# Side-chain choices for a minibinder against a halobacterial SWIM-type domain protein

The target was a SWIM-type domain-containing protein from Halobacteria, possibly just one domain of it. The site combined exposed strand residues with surrounding loops rich in acidic side chains.

Target sequence: MPSVTPLDFAAKRDSESASWTRADPEAALIERLSWDTWLVTLPDSDDVHEVSLHRDHGALNGECKVRETGEQCPARKYRDADEPCAHLCTIRKALVFNDEADDGTTIEVFERDDVEVAAADAHIEDAMADGGVRQ

Starting 82-residue minibinder: SEELRAGMRRLIAMERRAIALFRSGRADEARRMRPEIRRGAPYYLRVARDSKDPEIKALYLQVMRELMALKAAEREARKRAQ

Backbone model:
């Protein structure tokens, strides 16, 4: 489902906002639920967030909510609609920077369904980023 | 079930062992444990995540915390090798 307002990750990166700089996909736990939805747990937090992110007509649309309660991510609650939280930034980075494997280190994404993982993961490298398959 | 709890505790023990190996400079030994840990972690994350059983929820959180600590320990070991 597309969000109402496109997310502006470039603004957060360029301003070196905390939401961008705290976003470290190597340190986070990321578990894929579906084609455009993940669970993200950041260091120093027990809260699991459900994050959706996809590209629709060039725009990056997404949501972040606390998995257990379904409530909007607190980091977004009092911010402009185009401001991604650290959880969204983590997914953005994970999808964009997935091919840095010069020393064999990769960002680990745990799949929800092992059968789907076995069928898909060998052939969907950077194509998973931003729903690239749909573009 | 008791098999699930025992399996989760074994995974936690493997995670802690690998962390100790990274922190003591025995990174190659820790890396050799990684395939087994990676094979087990998705199972426990999937089956325990939404459990209503307090013991299973606590074990799930422990698996998650140790896995994140393991990732941090590996990262630190990598930096020291540079």

All structures and binding outcomes here were predictions, with no experimental measurements behind them.

Initially, binder helix 3 laid Met64, Leu67 and Met68 against target Leu29, while binder Arg75 and Arg78 paired with target Glu26. Helix 2 reached target Glu31, Glu108 and Phe110. At each step, a script made replacements in the best design so far, and only improvements were carried forward.

## Step 1

Here's what p.Arg38Phe/p.Ala41Met/p.Arg65Ser/p.Leu67Ile did to this binder: it sharply lowered predicted affinity. The two arginines had formed salt bridges with target Glu108 and Asp46, which neither phenylalanine nor serine could supply. The variant could not be placed reliably, so its new contacts were unknown.

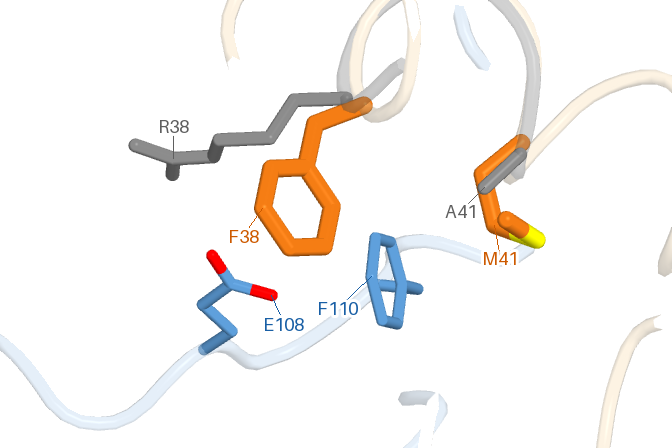
Replacements p.Arg38Phe/p.Ala41Met on the earlier pose, with old side chains gray, new ones orange, and target Glu108 and Phe110 blue. These views use one predicted model apiece and draw its polar contacts as dashes; a bond that most other predictions lack is treated as absent in the text.

## Step 2

With p.Ala41Arg/p.Arg78Phe in place, the target was predicted to be engaged worse than by the best design so far. Binder Ala41 had only grazed target Phe110, whereas Arg78 had paired with target Glu26 and hydrogen-bonded to Thr105. Losing those polar links was a plausible cost, though the new binding geometry was uncertain.

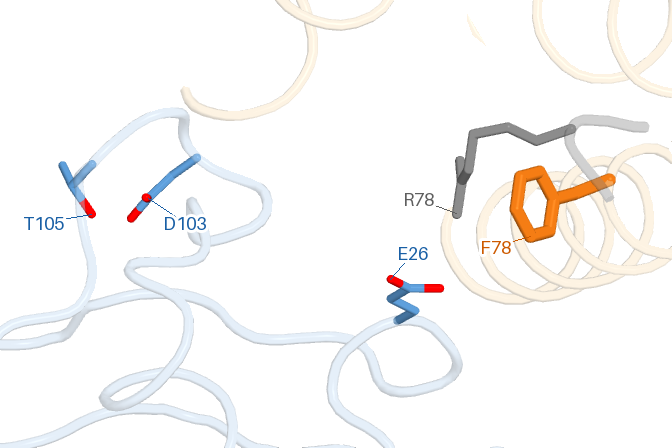
Replacement p.Arg78Phe with target Glu26, Asp103 and Thr105.

## Step 3

Modeling suggested that, upon p.Arg65Phe, the binder lost much of its affinity. An uncharged ring took the place of the arginine paired with target Asp46. No dependable pose emerged to show whether the missing charge or the added ring mattered more.

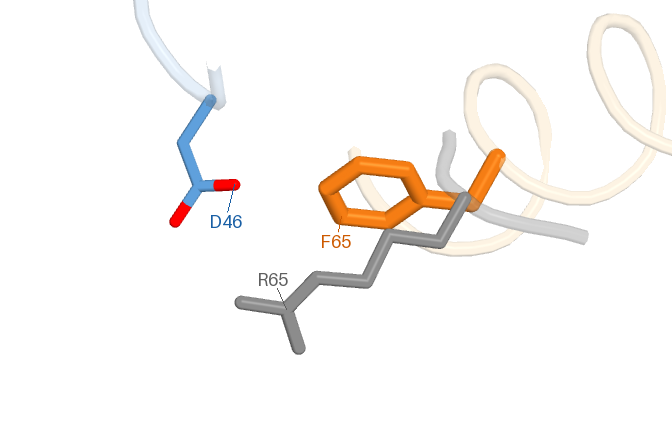
Replacement p.Arg65Phe with target Asp46.

## Step 4

When p.Pro42Trp went into the binder, predicted affinity fell. The compact proline had rested against target Phe110. Tryptophan may have been too bulky there, but its placement was too uncertain to confirm that.

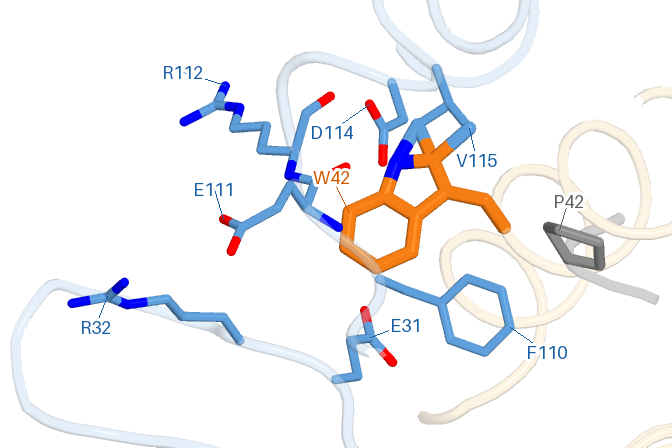
Replacement p.Pro42Trp with target Phe110, Glu111 and Arg112.

## Step 5

In the p.Arg38His/p.Leu45Lys/p.Met64Tyr/p.Met68Gly variant, computed binding was far weaker than in the best design so far. Both methionines had covered target Leu29 and Thr41, and glycine left no side chain for that job. Mostly neutral histidine was also a doubtful partner for target Glu108. Without a trustworthy pose, these remained suspects only.

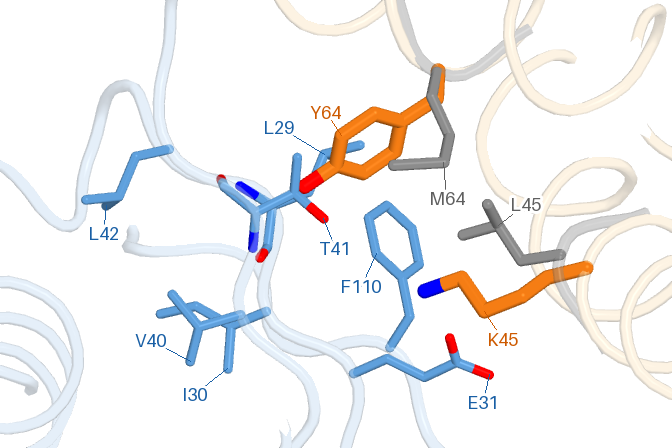
Replacements p.Met64Tyr/p.Leu45Lys on the earlier pose, with target Leu29, Glu31 and Thr41.

## Step 6

Here's what p.Arg38Glu/p.Leu45Glu/p.Arg49Lys/p.Leu67Met did: it greatly lowered modeled affinity. Binder positions 38 and 45 had faced target Glu108 and Glu31, so the new glutamates probably met repulsion. The arginine bridging to target Glu31 changed too, and the resulting contacts could not be established.

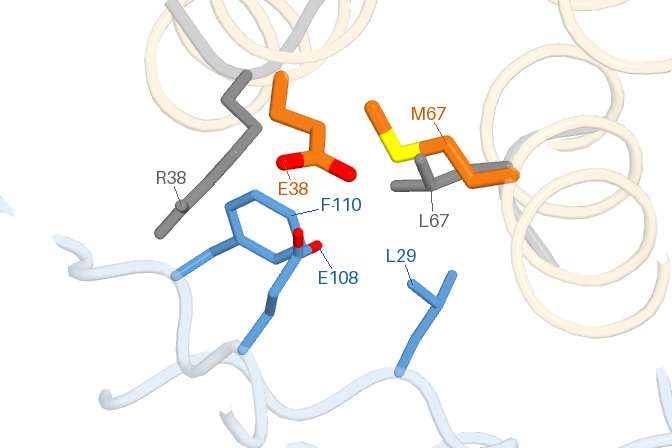
Replacements p.Arg38Glu/p.Leu67Met on the earlier pose, with target Leu29, Glu108 and Phe110.

## Step 7

With p.Met64Glu/p.Lys71Asn/p.Arg75Met/p.Arg78Met in place, predicted engagement was far worse. Three positive charges disappeared beside the target loop carrying Asp24 and Glu26, and an acid replaced a methionine that had touched target Leu29. Either change could have hurt, and the model settled on no clear arrangement.

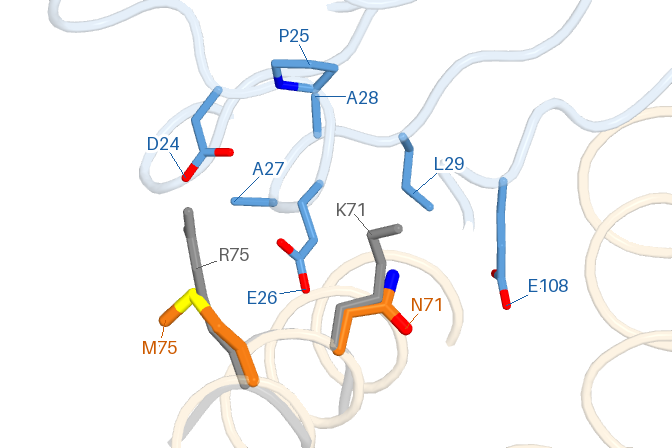
Replacements p.Lys71Asn/p.Arg75Met on the earlier pose, with target Asp24, Glu26 and Ala27.

## Step 8

Modeling suggested a large loss of affinity upon p.Leu45Arg/p.Arg75Asn. Binder Leu45 had only brushed target Glu31, but Arg75 had bridged target Asp24 and Glu26. Short, neutral asparagine could not reproduce those salt bridges, a likely contributor, although the complex remained unresolved.

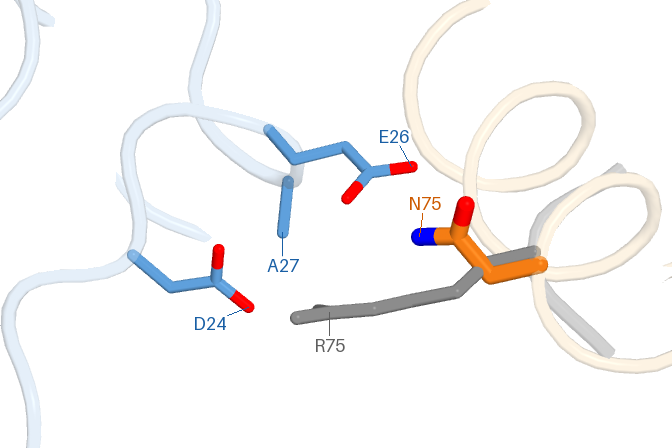
Replacement p.Arg75Asn on the earlier pose, with target Asp24, Glu26 and Ala27.

## Step 9

When p.Pro42Val/p.Met68Lys went in, expected affinity fell. Branched valine replaced the proline against target Phe110, and lysine brought charge where methionine had covered target Leu29 and Thr41. Burying that charge may have been costly, but no reliable pose showed it.

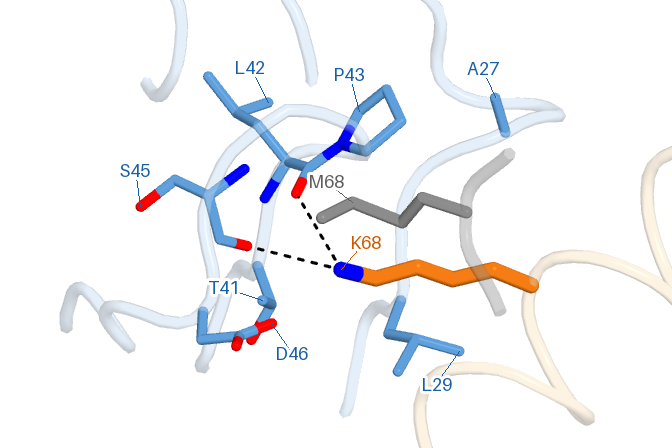
Replacement p.Met68Lys with target Leu29, Thr41 and Pro43.

## Step 10

In the p.Leu45Tyr variant, predicted binding was weaker than in the best design so far. Leucine had made only glancing contact with target Glu31, and tyrosine's position was uncertain, so the contacts did not explain the loss.

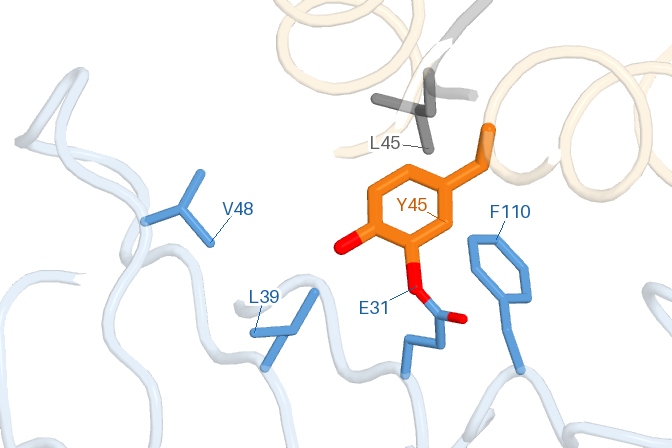
Replacement p.Leu45Tyr with target Glu31, Leu39 and Phe110.

## Step 11

Here's what p.Met68Phe did: it raised predicted affinity. Phenylalanine kept methionine's contacts with target Leu29 and Thr41 and added target Ala28, Leu42 and Pro43. The broad, rigid ring apparently filled this largely nonpolar patch more completely. Binder Lys71 also gained a salt bridge with target Glu108. This became the best design so far.

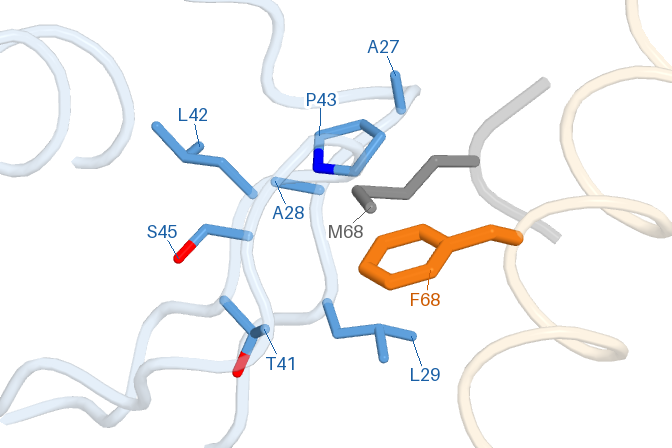
Replacement p.Met68Phe with target Ala28, Leu29, Thr41, Leu42 and Pro43.

## Step 12

With p.Arg39Glu/p.Met64Ala/p.Leu67Ile/p.Arg75Pro in place, modeled engagement was far worse than with the Phe68 design. Alanine offered little to cover target Leu29 and Thr41. Proline removed the charge that had paired with target Asp24 and Glu26 and may have distorted helix 3. No credible pose was available to check either idea.

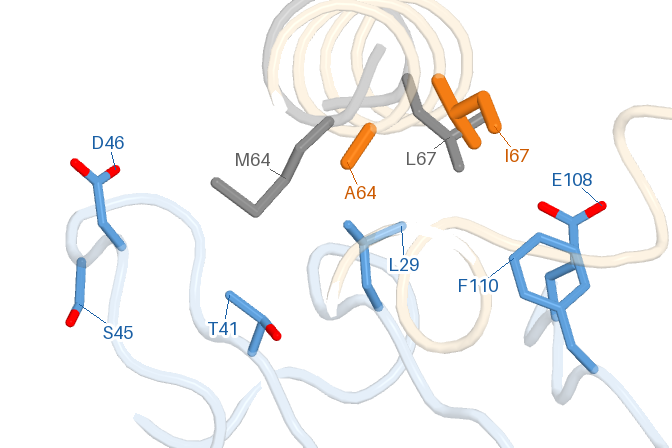
Replacements p.Met64Ala/p.Leu67Ile on the earlier pose, with target Leu29, Thr41 and Phe110.

## Step 13

Modeling suggested that, upon p.Asp50Leu, the binder lost a great deal of affinity. This binder loop aspartate had formed a salt bridge with target Arg67, a basic spot in a mostly acidic site. Leucine's lack of charge was the likely problem, though its own contacts were undetermined.

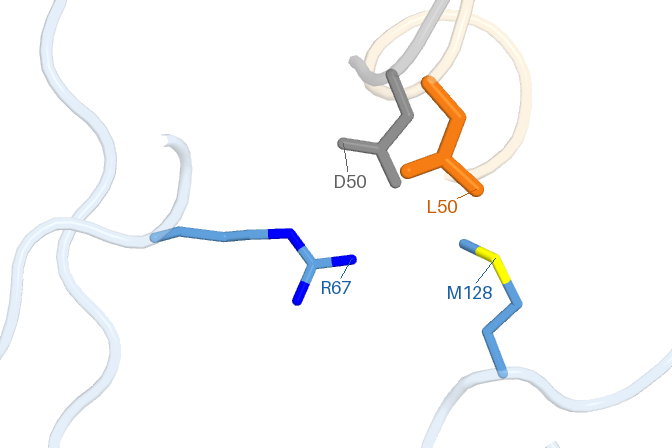
Replacement p.Asp50Leu on the earlier pose, with target Arg67 and Met128.

## Step 14

When p.Gly40Leu/p.Arg46Ser went in, predicted affinity rose sharply. Binder Arg46 had leaned on target Val115, whereas serine touched and hydrogen-bonded to target Arg112. The binder shifted, bringing its Leu45 against target Glu31.

A small, neutral side chain plausibly suited target Arg112 better than another positive charge. Binder position 40 made no lasting target contact before or after, but leucine may have steadied helix 2, since it favors helices more than glycine does. Neither replacement was tested alone, and both were carried forward.

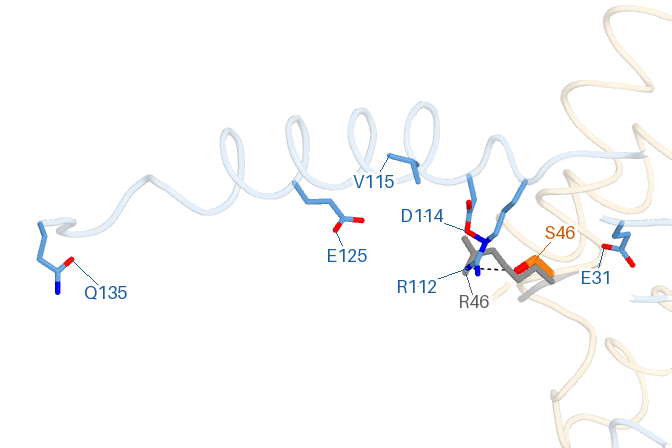
Replacement p.Arg46Ser with target Glu31, Arg112 and Val115.

## Step 15

In the p.Arg75Lys variant, computed binding was far weaker than in the best design so far. Lysine kept the salt bridge with target Asp24 but lost Glu26. The pose moved, and binder Leu61 left target Asp46. Charge alone seemed insufficient: arginine's broad guanidinium group could span two carboxylates more readily than lysine's single amine.

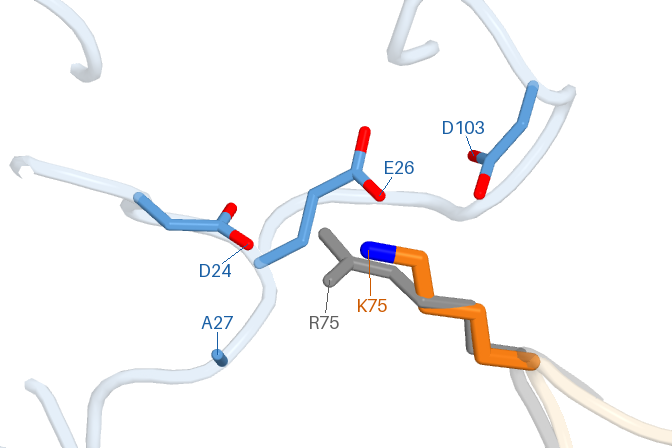
Replacement p.Arg75Lys with target Asp24 and Glu26.

## Step 16

Here's what p.Met64Ile/p.Gln82Tyr did: it steeply lowered predicted affinity. Isoleucine still touched target Leu29 but not Thr41, perhaps for lack of methionine's reach. The terminal tyrosine found no stable partner. Contacts changed elsewhere too, and a regained salt bridge between binder Arg65 and target Asp46 did not rescue the variant.

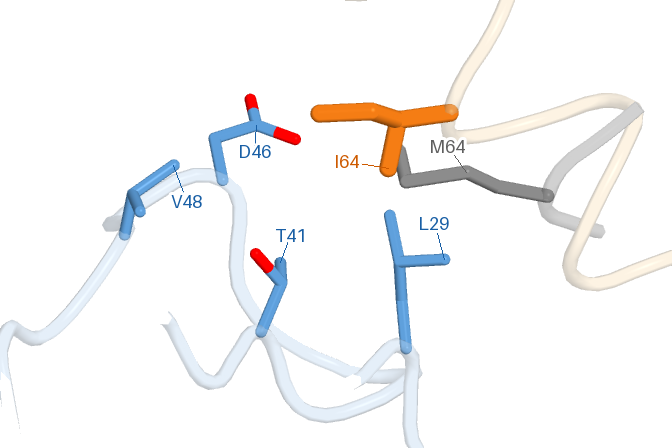
Replacement p.Met64Ile with target Leu29 and Thr41.

## Step 17

With p.Arg38Ile/p.Tyr43Ile/p.Phe68Glu/p.Arg78Ser in place, predicted engagement was far worse. A carboxylate replaced the ring on the patch around target Leu29, and arginines paired with target Glu108 and Glu26 disappeared. Each looked unfavorable, but the variant had no well-defined pose and the effects could not be separated.

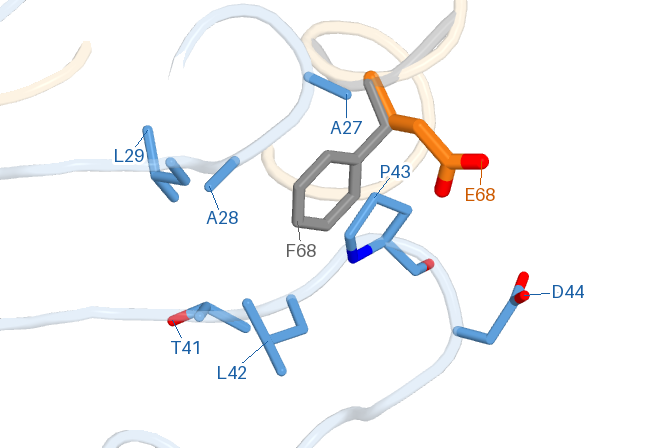
Replacement p.Phe68Glu on the earlier pose, with target Leu29, Thr41 and Pro43.

## Step 18

Modeling suggested that, upon p.Ala41Ser/p.Pro42Gly/p.Leu61Lys/p.Val63Ile, the binder gained affinity. Binder Ser41 settled against target Phe110, while Gly42 only skimmed the surface proline had covered. Binder Lys61 gave up leucine's contact with target Asp46, and position 63 stayed off the interface.

Elsewhere, binder Arg34 paired with target Glu108, binder Leu45 reached target Phe110, and binder Leu67 met target Leu29, although binder Ser46 and Lys71 each lost a hydrogen bond. Removing proline may have let helix 2 seat differently, but no single replacement could be credited. All four were kept.

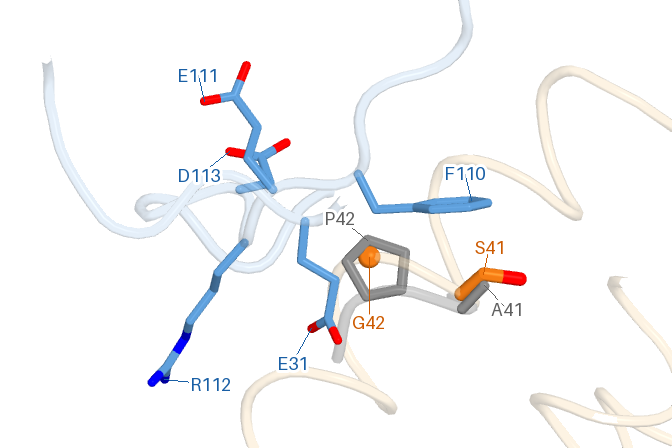
Replacements p.Pro42Gly/p.Ala41Ser with target Phe110, Glu111 and Arg112.

## Step 19

When p.Leu45Phe/p.Arg75Ala went in, expected affinity fell heavily. Phenylalanine kept contact with target Glu31 and Phe110 and added Leu29, but alanine lost both salt bridges to target Asp24 and Glu26, and the binder shifted. That loss probably outweighed any extra packing, though the ring may also have hurt, as tyrosine had there.

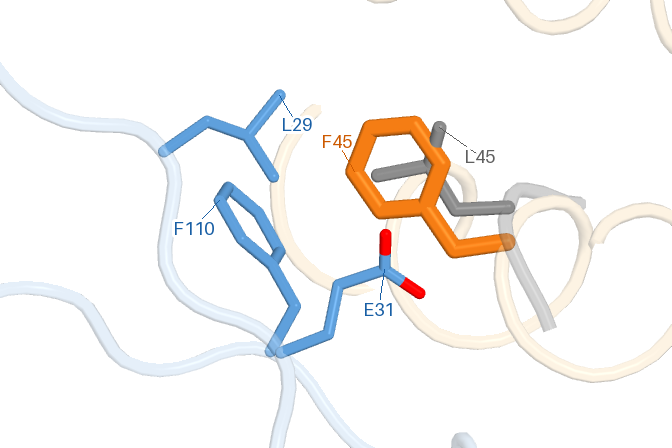
Replacement p.Leu45Phe with target Leu29, Glu31 and Phe110.

## What this target wants from a binder

The overall best design came from step 18 and was predicted to bind far better than the start, with a confidently modeled interface. It carried p.Gly40Leu/p.Ala41Ser/p.Pro42Gly/p.Arg46Ser/p.Leu61Lys/p.Val63Ile/p.Met68Phe.

Final sequence: SEELRAGMRRLIAMERRAIALFRSGRADEARRMRPEIRRLSGYYLSVARDSKDPEIKALYKQIMRELFALKAAEREARKRAQ

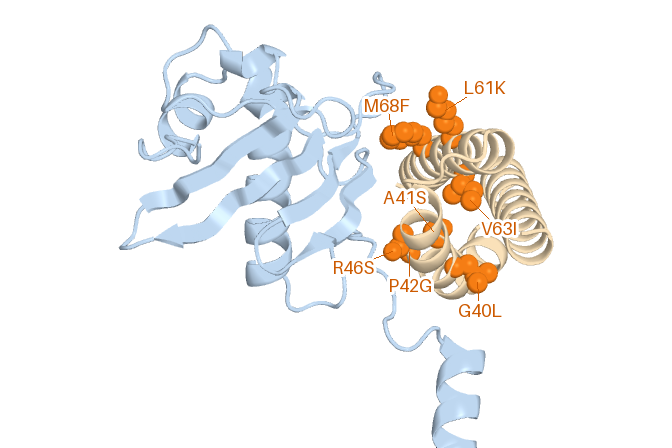
The final complex, with the target pale blue, the binder pale orange and side chains that differ from the start as orange spheres.

The predictions favored a nonpolar center of binder Met64, Leu67 and Phe68 over target Leu29 and its neighbors, with the clearest evidence for the aromatic ring at 68. Around it, they favored matched charges, especially binder Arg75 spanning target Asp24 and Glu26, and binder Asp50 facing target Arg67. Further salt bridges joined binder Arg34, Arg38 and Lys71 to target Glu108, binder Arg49 to target Glu31, and binder Arg78 to target Glu26.

Near target Phe110 and Arg112, the models favored small residues at binder positions 41, 42 and 46, although these arrived only in combinations. They argued against tryptophan at binder position 42, tyrosine at 45, leucine at 50, phenylalanine at 65 and even lysine at 75. Less directly, they discouraged shortening or charging the side chains at 64 and 68, or placing acids opposite the target's glutamates.